Client: How can a protein grip a surface where arginines and lysines, which favor water, sit beside greasy side chains that avoid it? My target is the bacterial translation repressor RelE: MSYTVVLTNPAKKQIRKLPRSVQEQIIFMLEGLSEDPRPYHSTKLVGHQTAWRIKVGQYRVIYDIFDAELVVSVVRAAHRREVYR

My starting design is a 94-residue minibinder: EKEKAKKKIIELLKEHGKEKEVKNAKEVAKKFGAPVVKAAAEVLKEVFKNGEKVTAEDLADAIEYRAKSLFGINVTLSEDDLAALLFEIVIIKQ

Here is the predicted structure of the unmutated complex.
Amino acid sequence: MSYTVVLTNPAKKQIRKLPRSVQEQIIFMLEGLSEDPRPYHSTKLVGHQTAWRIKVGQYRVIYDIFDAELVVSVVRAAHRREVYR
Amino acid sequence: EKEKAKKKIIELLKEHGKEKEVKNAKEVAKKFGAPVVKAAAEVLKEVFKNGEKVTAEDLADAIEYRAKSLFGINVTLSEDDLAALLFEIVIIKQ
């Protein structure tokens, strides 16, 4: 318990564009990151050290964990990719 | 090392049934520009160095993050775009 979760301006803009129910789901998930920034269903971004991804419905949220500062910085929220055949 | 990495990429391309789309790889790489290609190459370098297991979605998310982080570029890669970029970097340029 004790991480400060902050939203970057791009992430704020992206989240504001989403349906209200999705915004609420994302905010609920972000609140949980303050107590556990690496929940079981999150995944570290490949090829990176601090960047993580978590899926929320049809969307994904990308965030950085800075353990020394006890900060989680949310950098992106976007729709999941469509699968081509 | 590099041969194993090429096989892994070819496996990803076959898994998505997208081998036919890789013949346009230079045009897709040209569409996104050199910074996105460089971001993709850097992500692949780290993935290969660390032996990470990856899906196409994992790579696309990582590359998009790196392109924004390194160059301030907002890009969204489809799986087809990713396949073309990977082919250009791994098969053609290596």

Consultant: In general, buried charges need partners and nonpolar groups need a close fit. The binder meets this surface mainly with helix 4. Every structure and binding change we discuss is computed, not measured.

Client: The first design has K8Q in helix 1 and N74D in strand 1, where neither residue has a steady target contact. True or false: it binds less tightly than the start.

Consultant: False; it is predicted to bind more tightly, and becomes the template, the best design so far, on which further mutations are made. Q8 touches nothing on the target, while D74 grazes target R76. Charge attraction may help, though the mutations' effects can't be separated.

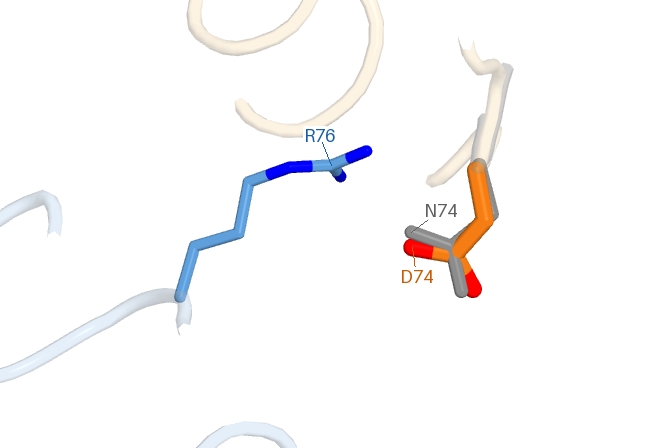
N74D beside target R76, with the old side chain gray, the new orange and target residues blue. In every panel, a dashed line is a polar contact in that particular model; a bond that most other predictions lack is treated as absent in the text.

Client: A60 in helix 4 rests against target R81 and hydrogen-bonds to it through the backbone; E79 in helix 5 brushes target V83. Does A60Y with E79M improve, impair or maintain binding?

Consultant: It is predicted to impair it, so the template stays. Y60 still meets target R81 but loses the hydrogen bond, and M79 has no lasting contact. The tyrosine may be too bulky there.

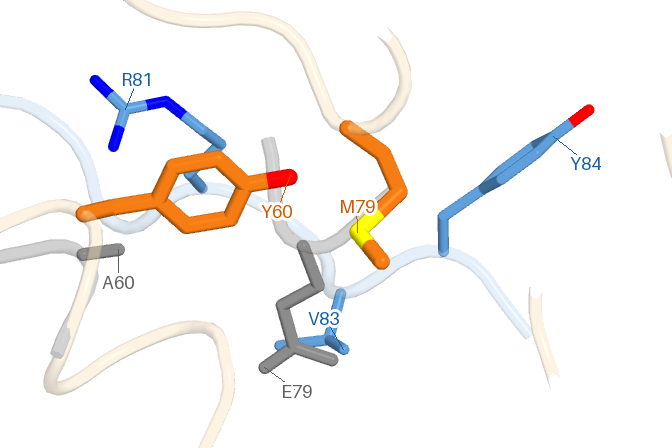
A60Y and E79M with target R81, V83 and Y84.

Client: Loop residue E52 lies against target V46 and bonds to the target's G47 backbone; L59 in helix 4 grazes that valine. Does E52R with L59I reduce affinity?

Consultant: Yes, predicted affinity falls. Neither new residue holds a contact, and binder D58 also leaves target V46. A looser grip on this target loop is a plausible cause.

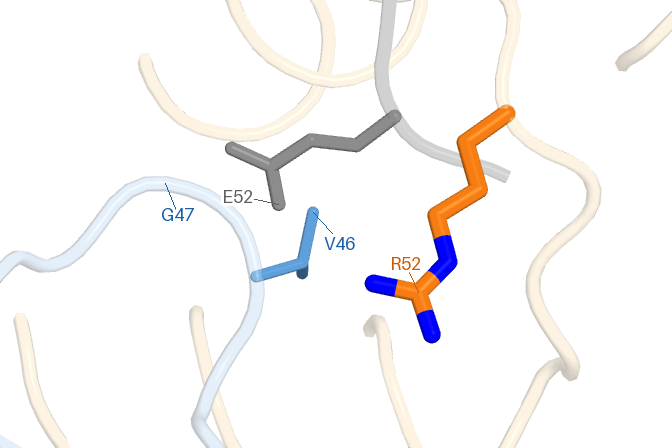
E52R with target V46 and G47.

Client: In helix 4, E57 leans on target R53 and pairs with target K55, while E64 forms salt bridges with target R60, R76 and R81. Sort E57K with E64D: stronger, weaker or unchanged?

Consultant: Far weaker, by prediction, with no reliable placement of the binder to read contacts from. Lysine may be repelled by the basic surface, and the shorter aspartate may miss the arginines.

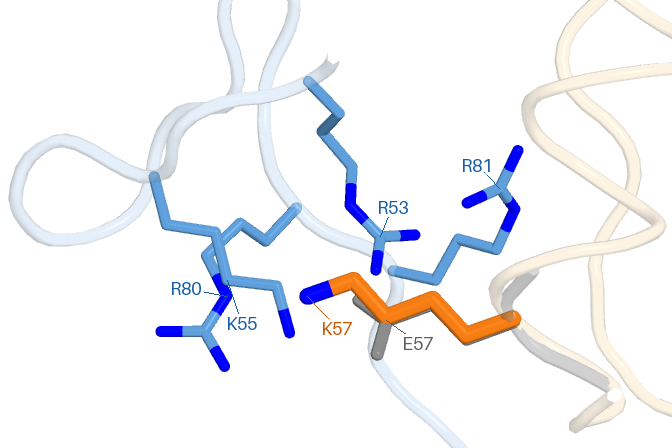
E57K laid onto the earlier design's pose, with target R53, K55, R80 and R81.

Client: H16 in helix 1 and K68 in helix 4 have no steady target contacts. If built, would a design with H16L and K68L beat the template?

Consultant: It is expected to, and both carry forward. L68 nestles against target P10 and R76, binder A56 and E57 reach target Y84, and binder D74 bonds to target Q14. Leucine probably suits a proline ring and an arginine's hydrocarbon stem better than lysine does, though L16 could contribute without touching the target.

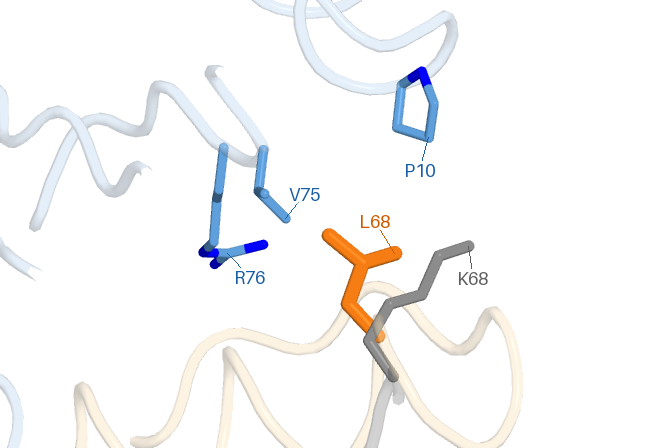
K68L with target P10, V75 and R76.

Client: Would D58N, S69K, V75K and D80N together gain or lose affinity? In helix 4, D58 touches target V46 and pairs with target R53, and S69 skims target V75. The binder's own V75, in strand 1, makes a backbone bond to target R76; D80 in helix 5 has no steady contact.

Consultant: A gain is predicted, making this the template. N58 trades the salt bridge for hydrogen bonds to the target's K44 and V46 backbone, and sits against target L45 and V46. K69 pairs with target D64, K75 keeps the backbone bond, and N80 stays free. Binder E57 now pairs with target R53, and binder L68 reaches target V75. The new polar pairings may explain the gain, but no single mutation can claim it.

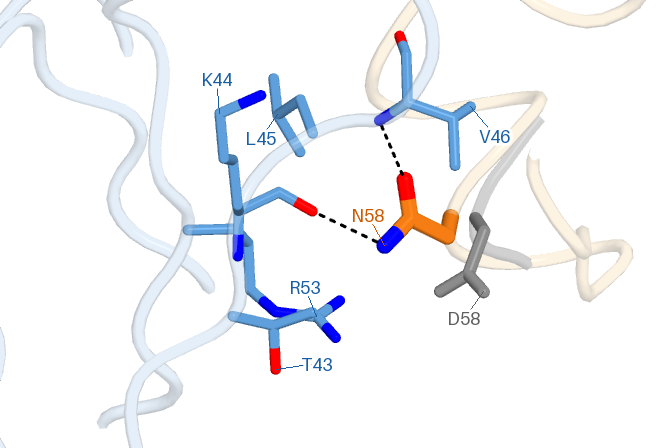
D58N with target T43, K44, L45, V46 and R53.

Client: Take E57F, N58D, D61N and T76G. E57 pairs with target R53 and K55, N58 holds the target loop's backbone, D61 in helix 4 bridges target R53, R60 and R81, and loop residue T76 bonds to target R76. True or false: this design binds less tightly.

Consultant: True, far less tightly in the prediction. F57 and N61 still touch arginines but form no salt bridges. D58 regains target R53 and loses its backbone bonds, while binder G76 and K75 no longer bond to target R76. Lost charge pairing and hydrogen bonding probably add up.

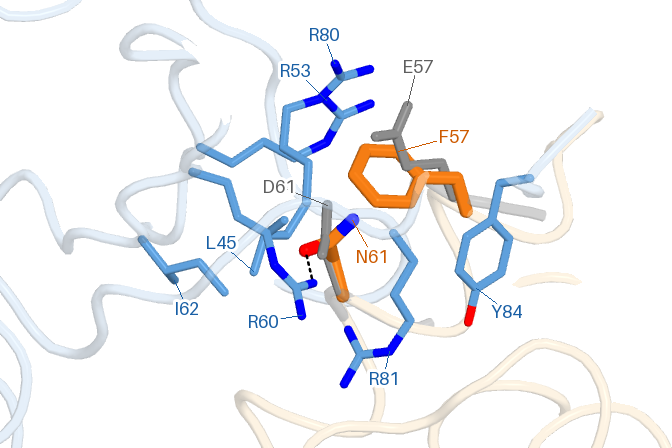
D61N and E57F with target residues including R53, R60, R81 and Y84.

Client: A41 in helix 3 has no steady contact, and T76 bonds to target R76. What is your estimate for A41K with T76N?

Consultant: Predicted binding is maintained, and the template stays. K41 makes no contact, and N76 keeps the hydrogen bond, suggesting another small polar residue can serve.

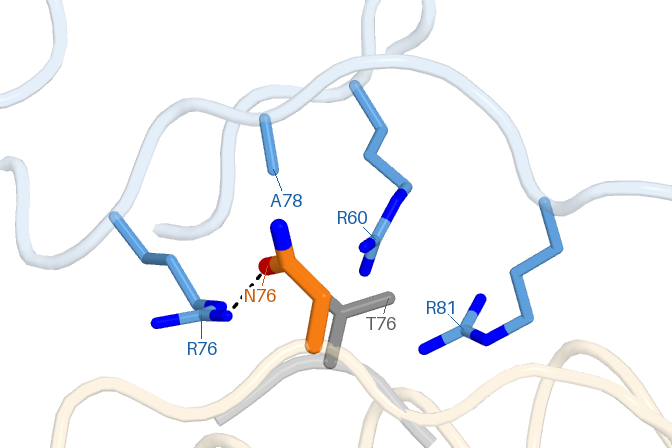
T76N with target R60, R76, A78 and R81.

Client: E52 contacts target V46 and G47, and E57 pairs with target R53 and K55. Does E52D with E57Y lower affinity?

Consultant: Yes, computed affinity drops. D52 preserves its contacts, but Y57 lies against arginines without salt bridges, and binder N58 loses its bonds to the target backbone. Aromatic packing may be a poor substitute for charge here.

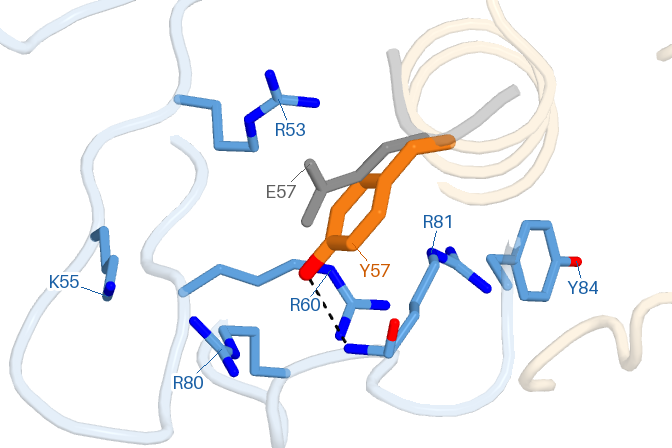
E57Y with target R53, K55, R60, R80, R81 and Y84.

Client: E64 bridges target R60, R76 and R81; D74 bonds to target Q14 and pairs with target R76. Is E64L with D74E stronger, weaker or no different?

Consultant: Weaker, as modelled. L64 only brushes target R76, and E74 only brushes target P10 and Q14. Binder D61 and T76 also lose arginine partners, although binder E57 picks up target R60. The charged contacts seem to work as a network.

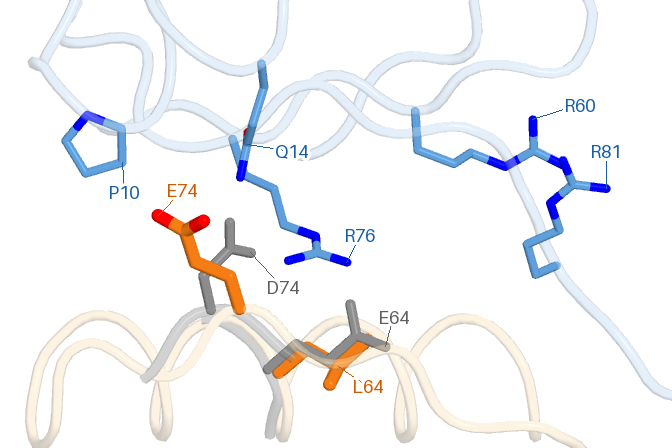
E64L and D74E with target P10, Q14, R60, R76 and R81.

Client: N58 bonds to the target's K44 and V46 backbone, and D61 pairs with target R53, R60 and R81. Would N58D with D61Q outperform the template?

Consultant: It is expected to fall short. D58 again swaps backbone bonds for target R53. Q61 bonds to that arginine but has no charge, and binder E57 and E64 lose existing salt bridges. Moving the acid along the helix apparently unsettles the pairings.

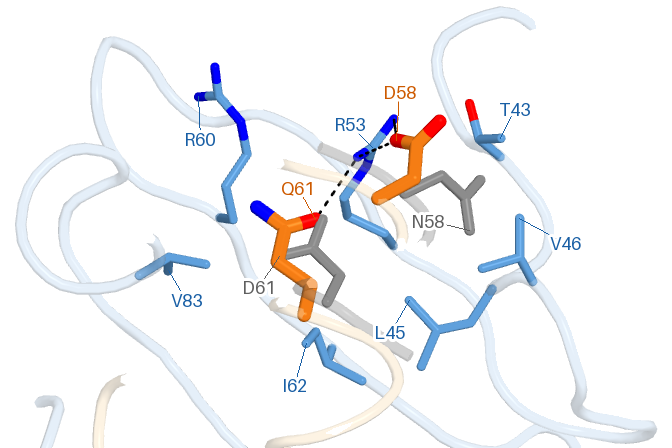
D61Q and N58D with target residues including V46, R53 and R60.

Client: In helix 4, L59 skims target V46 and A62 sits against it. Assess L59V with A62W: gain or loss?

Consultant: A large predicted loss. V59 has no contact, and W62 touches target V46 and Q49, but binder E46, V47 and E52 lose their packing against that loop. Tryptophan may wedge the surfaces apart.

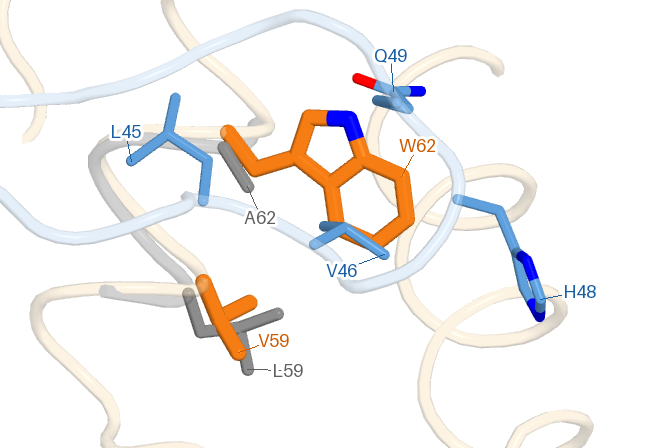
A62W and L59V with target L45, V46, H48 and Q49.

Client: Loop residues E1 and E19 have no steady target contact. True or false: E1D with E19G weakens binding.

Consultant: False; predicted binding tightens, and this becomes the template. Neither new residue meets the target. Binder A60 gains a backbone bond to target R81, but that also appears with A41K and T76N without benefit, so the contacts don't explain this result.

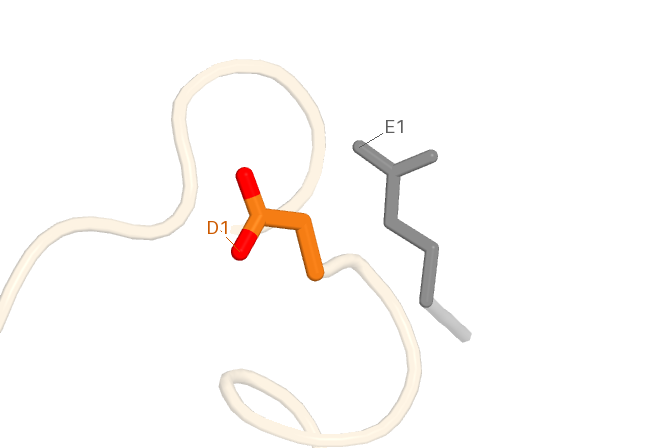
E1D, with the old binder laid onto the new pose and no target residue near enough to draw.

Client: I9 and L12 in helix 1 make no lasting target contact. Does I9V with L12I help, harm or preserve binding?

Consultant: It preserves predicted binding, so the template stands. Both remain off the interface, where such conservative swaps probably matter little.

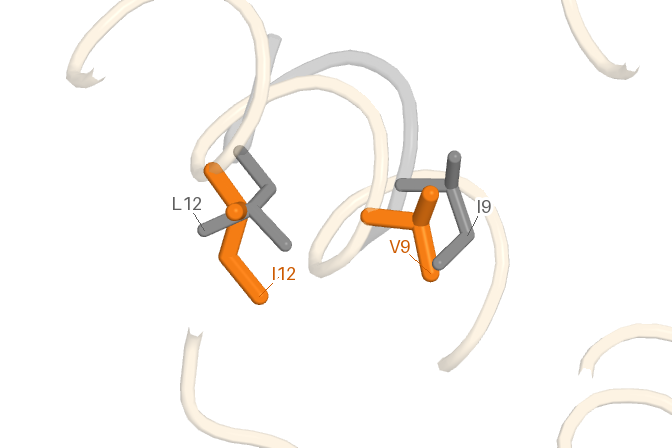
I9V and L12I, with no target residue near enough to draw.

Client: E64 bridges target R60, R76 and R81. Its neighbor Y65 lies among target L45, H48, A51, I62 and V75 and bonds to target D64. Does E64A with Y65Q reduce affinity?

Consultant: Yes, predicted affinity falls sharply, and the binder shifts. A64 merely grazes target R76, and Q65 retains only target L45, H48 and I62. Binder A60, D61 and R66 lose bonds too. The pair probably removes both a charged anchor and a well-fitted ring.

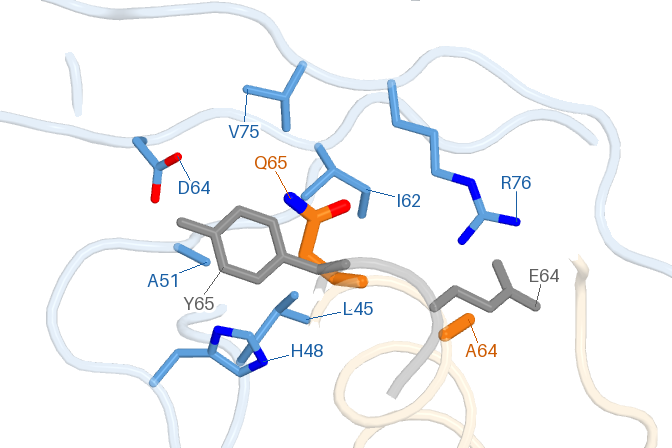
Y65Q and E64A with target L45, H48, A51, I62, D64, V75 and R76.

Client: I9 is off the interface, and T76 bonds to target R76. Where does I9V with T76N belong: stronger, weaker or unchanged?

Consultant: Unchanged in the prediction, so neither is kept. V9 makes no contact, and N76 bonds to target R60 as well as R76. An extra hydrogen bond may simply replace one to water.

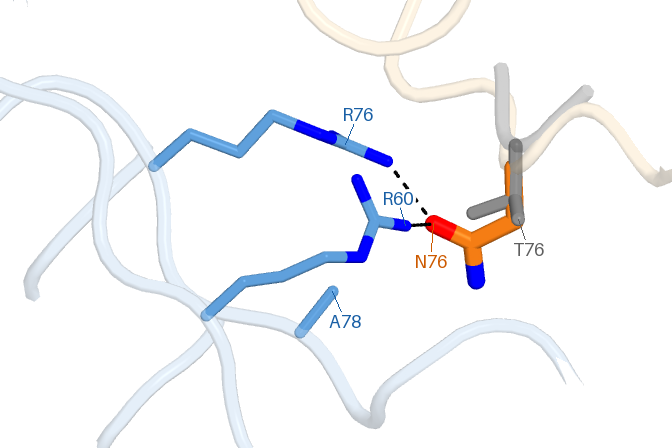
T76N with target R60, R76 and A78.

Client: N58 holds the target loop's backbone, and Y65 covers the nonpolar patch while bonding to target D64. Would N58D with Y65D beat the template?

Consultant: It is predicted to fall far short, with no dependable bound arrangement. Aspartate at 65 would put a charge beside nonpolar residues and the target's acidic D64, a likely penalty, though N58D may share the blame.

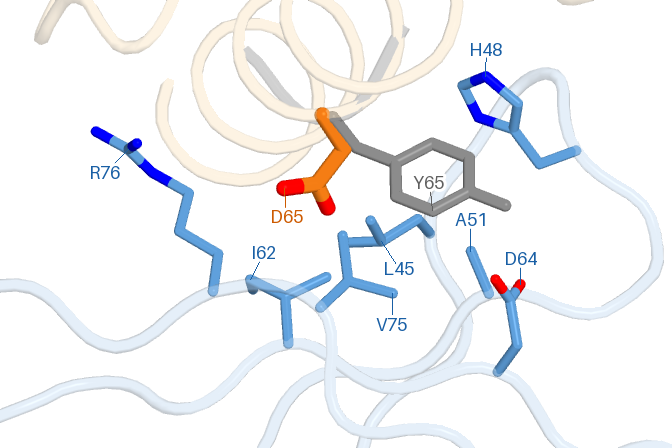
Y65D laid onto the earlier design's pose, with target L45, H48, A51, I62, D64, V75 and R76.

Client: Which design is best overall?

Consultant: The one carrying E1D, K8Q, H16L, E19G, D58N, K68L, S69K, N74D, V75K and D80N. It has a confidently modelled interface and is predicted to bind far better than the start: DKEKAKKQIIELLKELGKGKEVKNAKEVAKKFGAPVVKAAAEVLKEVFKNGEKVTAENLADAIEYRALKLFGIDKTLSENDLAALLFEIVIIKQ

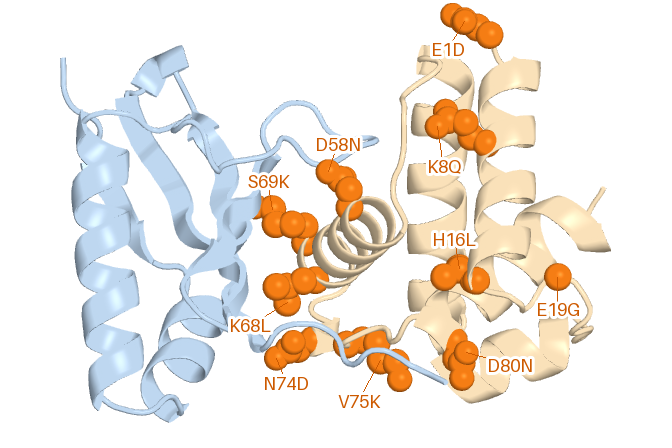
The final complex, with the target pale blue, the binder pale orange and side chains that differ from the start as orange spheres.

Client: So what does RelE want from a binder?

Consultant: The predictions favor a helix 4 with acids facing the target's basic cluster: E57, D61 and E64, supported by D74 on the strand. They favor tyrosine at binder position 65 for the nonpolar patch, leucine at 68 against target P10, and lysine at 69 opposite target D64. Around target V46, they favor binder N58 for backbone hydrogen bonds, with close packing from V47, E52 and V54. Threonine or asparagine serves at binder position 76.

Because the mutations come in groups, these individual roles are inferences. The predictions argue against bulky replacements for binder A60 and A62, arginine at 52, neutralizing or reversing the acids at 57, 61 and 64, and giving up the ring at 65.